# Reading an antibody interface on the toxin RelE2

A tryptophan sits on a strand near the N terminus of RelE2, a toxin from Burkholderiaceae. Around it lies the site of interest: largely hydrophobic helix surfaces and a more polar stretch of strands.

Target sequence: MTVTVEWTATALLNLADILDYVREQSPQGADTLAVEIQAKTGRIAADPKLFRVGRVRGTREAVVTENYLLVYRIVGDVAQILNVLHTRRQWPAHKGRR

The binder is an antibody Fv, starting from: VH: QVQLVQSGAEVKKPGASVKVSCKASGYNFRLHDMHWVRQAPGQGLEWMGRIQPLMGGTKYAPRLQDRVTMTRDTSTSTVYMELSSLRSEDTAVYYCARGDYDDGSGYPSLAYWGQGTTVTVSS VL: DVVMTQSPLSLPVTLGQPASISCKSSQSLVNSGGNTSLNWFQQRPGQSPRRLIYKVSNRASGVPDRFSGSGSGTDFTLKISRVEAEDVGVYYCMQGTSTSPTFGQGTRLEIK

Predicted complex (target, then binder):
Amino acid sequence: MTVTVEWTATALLNLADILDYVREQSPQGADTLAVEIQAKTGRIAADPKLFRVGRVRGTREAVVTENYLLVYRIVGDVAQILNVLHTRRQWPAHKGRR
Amino acid sequence: QVQLVQSGAEVKKPGASVKVSCKASGYNFRLHDMHWVRQAPGQGLEWMGRIQPLMGGTKYAPRLQDRVTMTRDTSTSTVYMELSSLRSEDTAVYYCARGDYDDGSGYPSLAYWGQGTTVTVSS
Amino acid sequence: DVVMTQSPLSLPVTLGQPASISCKSSQSLVNSGGNTSLNWFQQRPGQSPRRLIYKVSNRASGVPDRFSGSGSGTDFTLKISRVEAEDVGVYYCMQGTSTSPTFGQGTRLEIK
């Protein structure tokens, strides 16, 4: 029923970069975002199929804020966080801008 | 070089709490989980839990989850482990150990260990 | 919980002879990415544990090549090709493929 939530090394590094960027704008905003991401990963652990099927086959997407979402994959008893993205960002990182 | 330096030995009475610190240096503190492992006299190693310093998220061993609290202070690169409602069976050496993700899997390999903190619980 | 079972629990060895320690897990340690996070640690008397082997067979930095790890699935082995006096201590296997790492109960190696 419940699953373990794990972060890929890439996703953890991306998260650190996002939090550093947000902290330069607003230290309080960065703290709030961190709390909201942690809460969302708790929800994923409790009910990994609760959130929508993602754009990329085999993934799911959990909106954290109006600006950020988590991309994750369920494999066995693990929900693996693959990335933290801005909600308007293209995913996957293919060049779709033209 | 990676170093983990723990706070000094503690003697406590049953029912009290203890808070052990682990100061990290020589690496990016936020990007590695910190684990706590204890060892009762003459016994093996028991995993207590871990904290992810970037987010502050914790996972505790089920046996201990109602008594253990782990926190961190990123400004001092220090993690803390607090164990409450101490019992004589909590007498142990308490270690911090850095999680190391050698293959990118997110599963830890405890590459670096602190020197240990002896906690003695006696009446 | 994944149970890790070591054998033997006590291992007296003649200096210069090989030693072998078994570790068995209650379930497969192969994770979703195909990796096996099985680790070996050495604890010399009065010291903190030291990582010897990670991912079944990779020696940690500074570990002599007389130490080797092998195995797959649920069965794992630590070998010391020629035991030296400095190898006295307790050896632990640890699985790291779940959210709650677990240790074997330890194997005490001593020189007889």

Every structure here is modelled, and every verdict on binding is a prediction drawn from the modelled interface rather than a measurement. Antibody residues carry HC for heavy chain or LC for light chain and are numbered sequentially along each chain; residues without a prefix belong to the target. Each variant is built on and compared with the incumbent, the best design so far.

At the start, CDR-H2 lies against the helices, with HC L54 on L15, A16 and L19, and HC M55 on L15, A34, I37 and Q38. In CDR-H1, HC R30 forms a salt bridge with D20 and HC L31 meets L13. From CDR-L3, LC T99 rests on T4.

## 1. HC R30E and HC Y107W

With HC R30E and HC Y107W, the antibody is less likely to bind, by the model. No reliable pose emerges, but glutamate in place of arginine would turn the salt bridge with D20 into a meeting of like charges. HC Y107 in CDR-H3 only grazes V78, and the effect of enlarging it cannot be separated out.

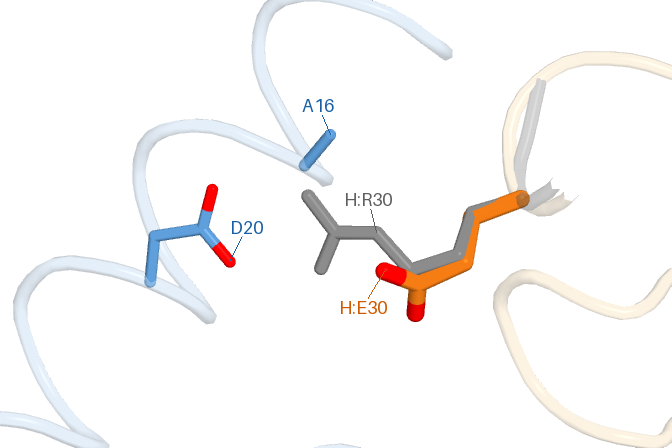
HC R30E laid onto the incumbent's pose, with the old side chain gray, the new one orange, and target A16 and D20 blue. Each close-up shows one of several predicted models, with close polar atoms joined by dashes; a bond that most other predictions lack is treated as absent in the text.

## 2. HC L54F and HC G106A

Combining HC L54F with HC G106A is predicted to be very harmful. The model cannot place this variant with confidence. Phenylalanine may fit poorly where leucine lies on L15, A16 and L19, though the added methyl in CDR-H3, near E6 and W7, could also contribute.

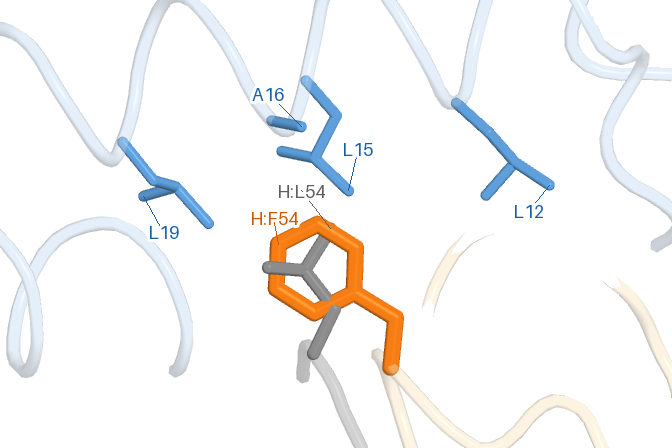
HC L54F beside L12, L15, A16 and L19.

## 3. HC R30Y and HC M55F

The variant carrying HC R30Y and HC M55F is predicted to bind much more weakly. Its pose is uncertain. Tyrosine lacks the charge that pairs with D20, and a rigid ring may not follow methionine in among L15, A34, I37 and Q38. Either could account for the loss.

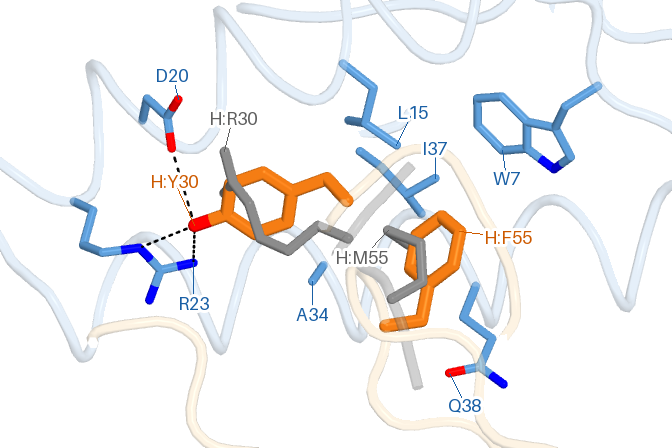
HC M55F and HC R30Y with W7, L15, D20, R23, A34, I37 and Q38.

## 4. HC Y101L and HC G106T

With HC Y101L and HC G106T, both in CDR-H3, the modelled interface improves. Leucine packs against A9, where tyrosine has no lasting contact, and threonine rests on E6, which glycine only brushes. Both add packing, so neither takes sole credit. This variant becomes the incumbent.

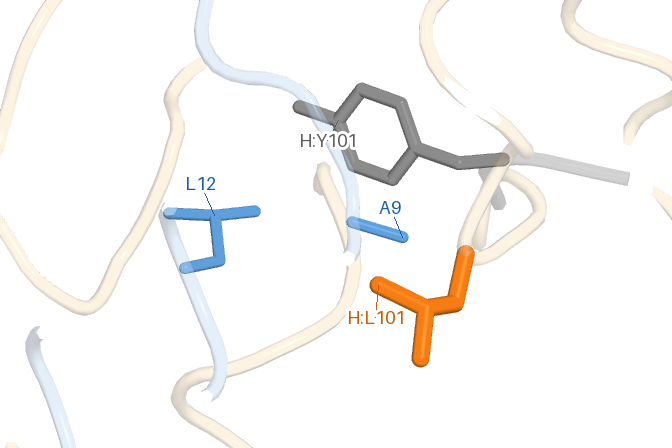
HC Y101L beside A9 and L12.

## 5. HC D33N

HC D33N, in CDR-H1, is predicted to be helpful and is carried forward. Aspartate has no stable target contact and asparagine only skims E6, but HC R50 gains a hydrogen bond to the V5 backbone. Removing a negative charge near E6 probably eases the approach to this strand.

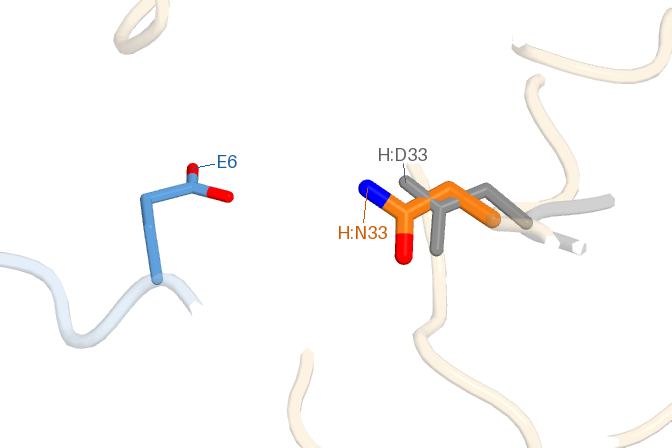
HC D33N near E6.

## 6. HC L54Q

HC L54Q makes binding far less likely, by the model. The incumbent's leucine covers L15 and A16, whereas glutamine yields no dependable pose. A polar amide is presumably a poor partner for side chains that offer it no hydrogen bonds.

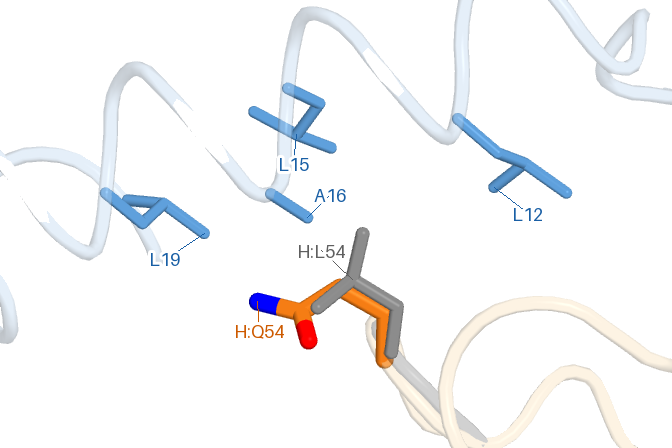
HC L54Q laid onto the incumbent's pose, with L12, L15, A16 and L19.

## 7. HC R50N

After HC R50N, in CDR-H2, the modelled interface deteriorates sharply. Arginine supplies a hydrogen bond to the V5 backbone and a salt bridge with E6. Asparagine, shorter and neutral, keeps neither, and new packing of LC S32 on V75 apparently falls well short of compensating.

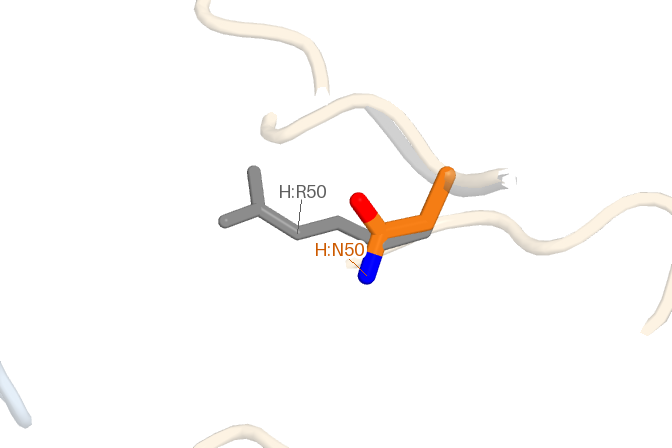
HC R50N, with the old binder laid onto the new pose and no target residue near enough to draw.

## 8. HC R50F

HC R50F is predicted to weaken binding greatly. Phenylalanine reaches E6 and packs against it, but can form neither the salt bridge nor the bond to V5. Together with the asparagine result, this suggests that the position needs both reach and polar chemistry.

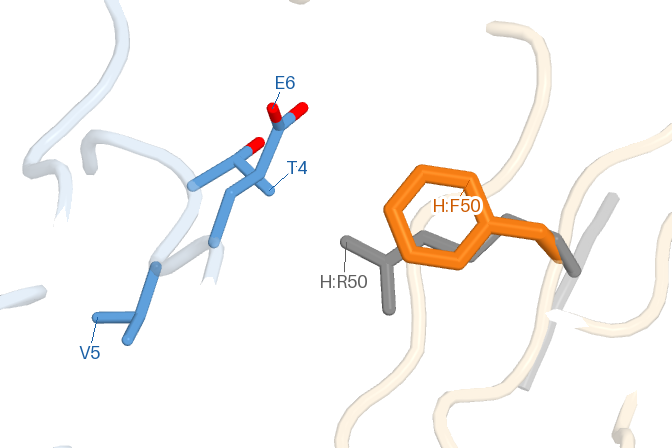
HC R50F beside T4, V5 and E6.

## 9. HC L54H

The model rates HC L54H as very harmful, and gives it no trustworthy pose. Histidine's flat, polar ring probably cannot reproduce leucine's hydrophobic fit on L15 and A16.

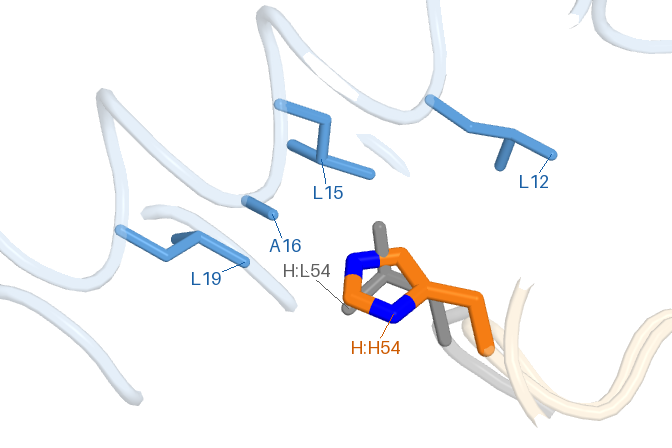
HC L54H with L12, L15, A16 and L19.

## 10. HC M55D

HC M55D leaves the antibody far less likely to bind, by the model. In the incumbent, methionine nestles among W7, L15, A34, I37 and Q38, and its backbone hydrogen-bonds to Q38. The aspartate variant has no settled pose, plausibly because it brings a short, charged group to a mostly hydrophobic pocket.

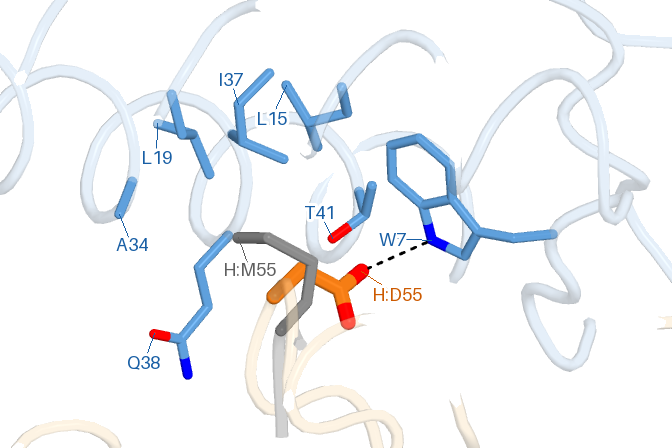
HC M55D with W7, L15, L19, A34, I37, Q38 and T41.

## 11. HC L54Y and HC L101I

With HC L54Y and HC L101I, the modelled interface deteriorates markedly. Tyrosine keeps L15 and A16 and adds L12, while isoleucine loosens the contact with A9. HC N33 gains a hydrogen bond to E6, but HC R50 loses its bond to V5 and HC M55 loses A34. The larger ring may displace its neighbours, although the isoleucine could also be responsible.

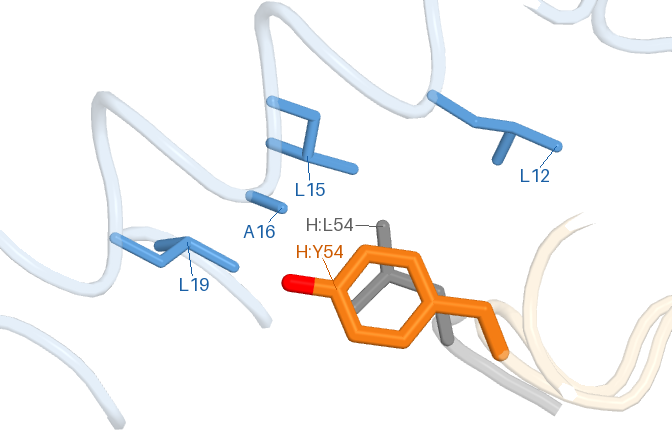
HC L54Y beside L12, L15, A16 and L19.

## 12. HC G104I

HC G104I is predicted to be harmless but no real help, so the incumbent stays. Glycine lightly touches T8, A9 and Q80; isoleucine hydrogen-bonds to Q80 through its backbone. This part of CDR-H3 seems to accommodate a side chain without making much use of it.

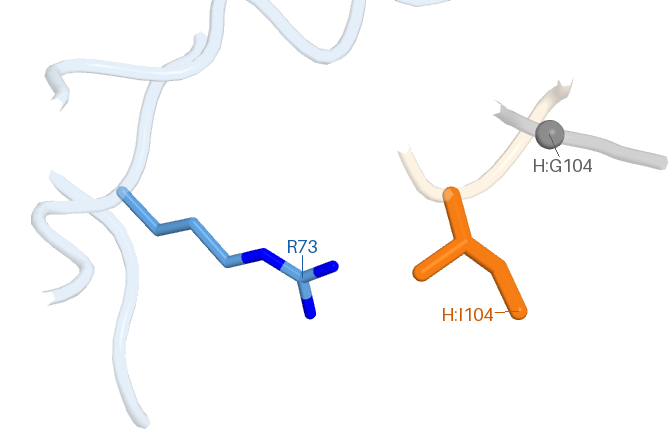
HC G104I near R73, with the old binder laid onto the new pose.

## 13. HC L54T

Much weaker binding is predicted for HC L54T. The model finds no convincing pose, but threonine is shorter and more polar than leucine and probably covers L15 and A16 poorly. Going smaller thus looks no more promising than going larger.

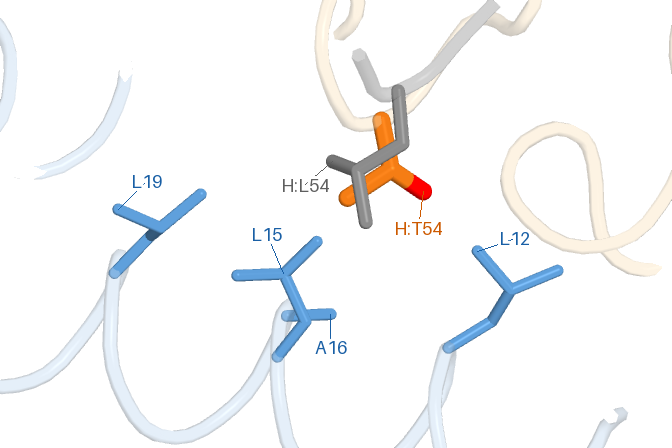
HC L54T with L12, L15, A16 and L19.

## 14. HC R30N and HC M55L

Together, HC R30N and HC M55L are predicted to be very harmful. Asparagine gives up the salt bridge with D20. Leucine retains W7, L15, A34, I37 and the backbone hydrogen bond, losing only the packing on Q38. The missing salt bridge is the more obvious suspect, but neither edit is tested alone.

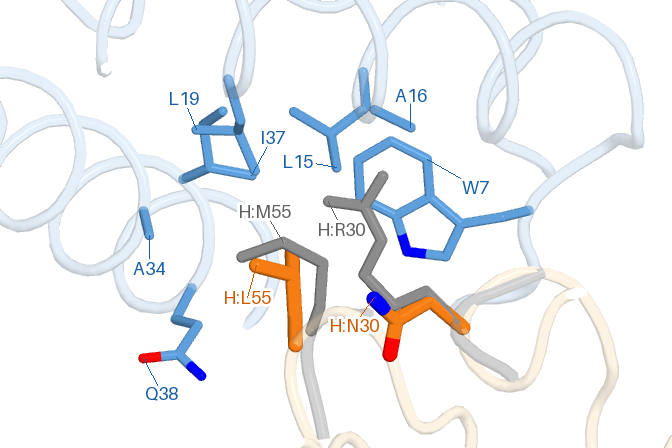
HC M55L and HC R30N with W7, L15, A16, L19, A34, I37 and Q38.

## 15. HC P108H

The HC P108H variant is predicted to bind more tightly and becomes the incumbent. Proline makes no consistent target contact, whereas histidine hydrogen-bonds to E6. Elsewhere, HC D102 gains a backbone-to-backbone hydrogen bond with A9, the HC G104 backbone bonds to R73, and LC T99 settles against T4. Besides giving E6 a partner, replacing proline may let CDR-H3 lie better along the target.

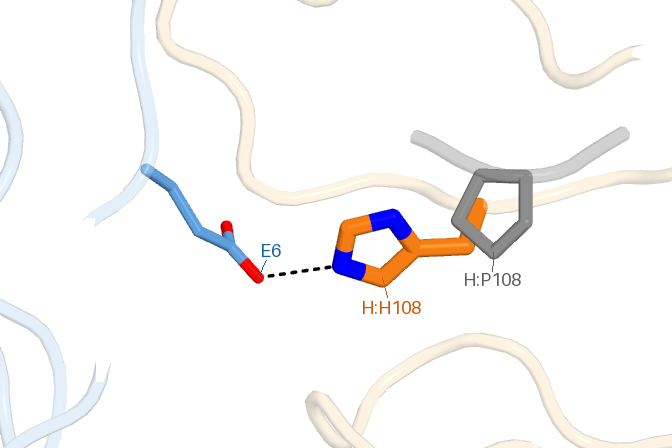
HC P108H beside E6.

## 16. HC S105T

HC S105T leaves predicted binding essentially unchanged and is not kept. Serine and threonine both sit at the fringe of Q80, so the extra methyl in CDR-H3 appears to have little to engage.

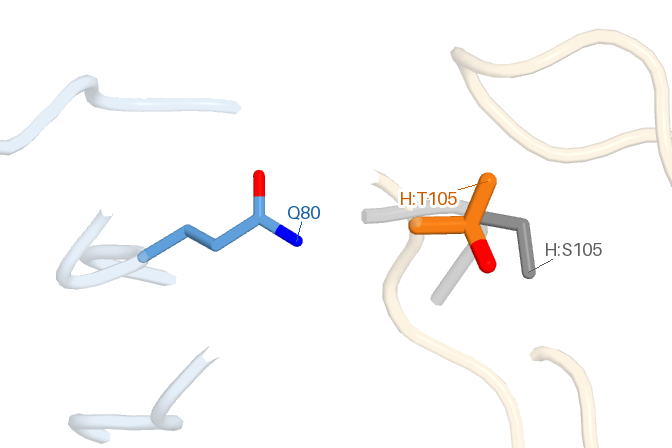
HC S105T near Q80.

## 17. HC Q52I and HC M55I

The CDR-H2 pair HC Q52I and HC M55I makes binding less likely, by the model. HC Q52 packs against L12, whereas HC I52 only grazes it and W7. Of methionine's partners, HC I55 keeps just W7, perhaps because a side chain branched so near the backbone cannot reach as deeply. HC L54 picks up L19, but HC L101 and HC D102 both lose their hold on A9. Either edit may contribute.

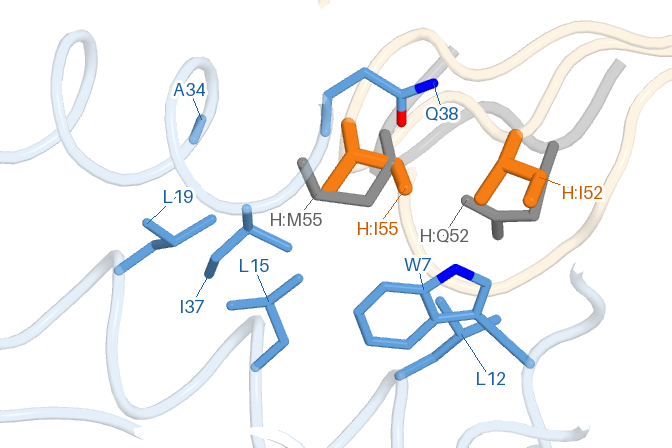
HC M55I and HC Q52I with W7, L12, L15, L19, A34, I37 and Q38.

## 18. HC R50N and LC T99L

With HC R50N and LC T99L, the modelled interface deteriorates severely. In this incumbent the arginine only brushes T4, V5 and E6, and asparagine loses even that. LC L99 rests on T4, as the threonine does. HC L54 gains L19, but the hydrogen bonds from HC K59 to T4 and from HC G104 to R73 disappear. Since HC R50N alone is predicted to be very harmful in variant 7, it is the likelier cause.

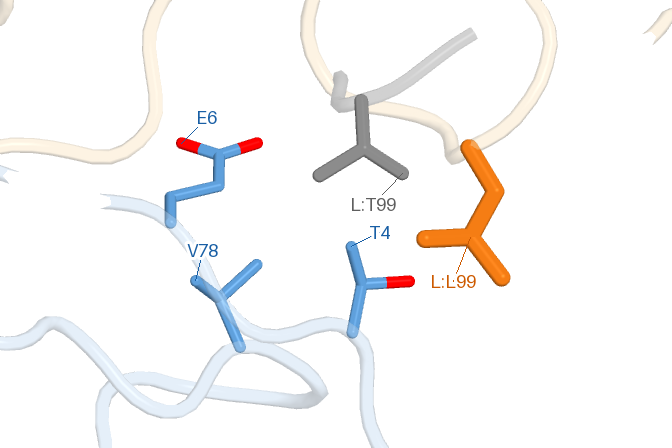
LC T99L beside T4, E6 and V78.

## The resulting design

The best design overall is variant 15, which carries HC D33N, HC Y101L, HC G106T and HC P108H. Its interface is modelled with confidence, and it is predicted to be far more likely to bind than the start.

Final sequence: VH: QVQLVQSGAEVKKPGASVKVSCKASGYNFRLHNMHWVRQAPGQGLEWMGRIQPLMGGTKYAPRLQDRVTMTRDTSTSTVYMELSSLRSEDTAVYYCARGDLDDGSTYHSLAYWGQGTTVTVSS VL: DVVMTQSPLSLPVTLGQPASISCKSSQSLVNSGGNTSLNWFQQRPGQSPRRLIYKVSNRASGVPDRFSGSGSGTDFTLKISRVEAEDVGVYYCMQGTSTSPTFGQGTRLEIK

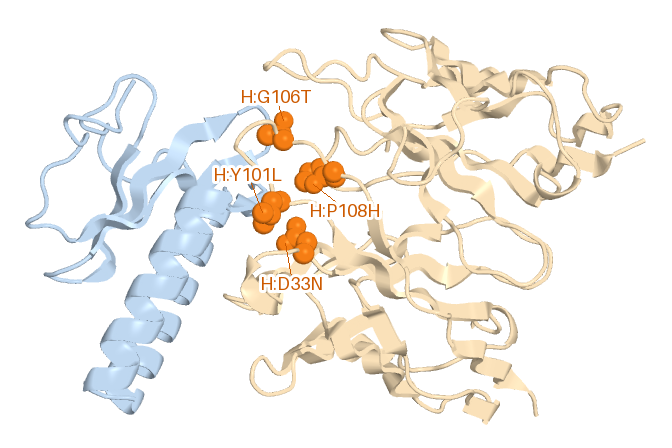
The whole final complex, with the target pale blue, the binder pale orange, and side chains that differ from the start as orange spheres.

## What RelE2 wants from a binder

On the helices, the predictions favor hydrophobic side chains of particular shapes: leucine at HC 54 across L12, L15 and A16, and flexible methionine at HC 55 among W7, L15, A34, I37 and Q38. HC L31, HC Q52 and HC L101 extend the packing over A9, L12 and L13. Arginine at HC 30 appears preferred opposite D20, though it is only ever replaced alongside another edit.

Along the strands, they favor hydrogen bonding and less negative charge near E6, with histidine at HC 108, neutral asparagine at HC 33 and long, positive arginine at HC 50. The preference is not absolute, since HC D102 remains close to E6 while its backbone bonds to A9. Hydrogen bonds from HC K59 to T4 and from the HC G104 backbone to R73 complete this side, along with LC T99 packing on T4.

HC 104 and HC 105 tolerate the edits tried, without gain. The predictions argue against polar residues at HC 54, a negative charge at HC 55 and loss of the arginine at HC 50. On the weaker evidence of paired edits, they also discourage aromatic rings at HC 54 or HC 55, and isoleucine at HC 55.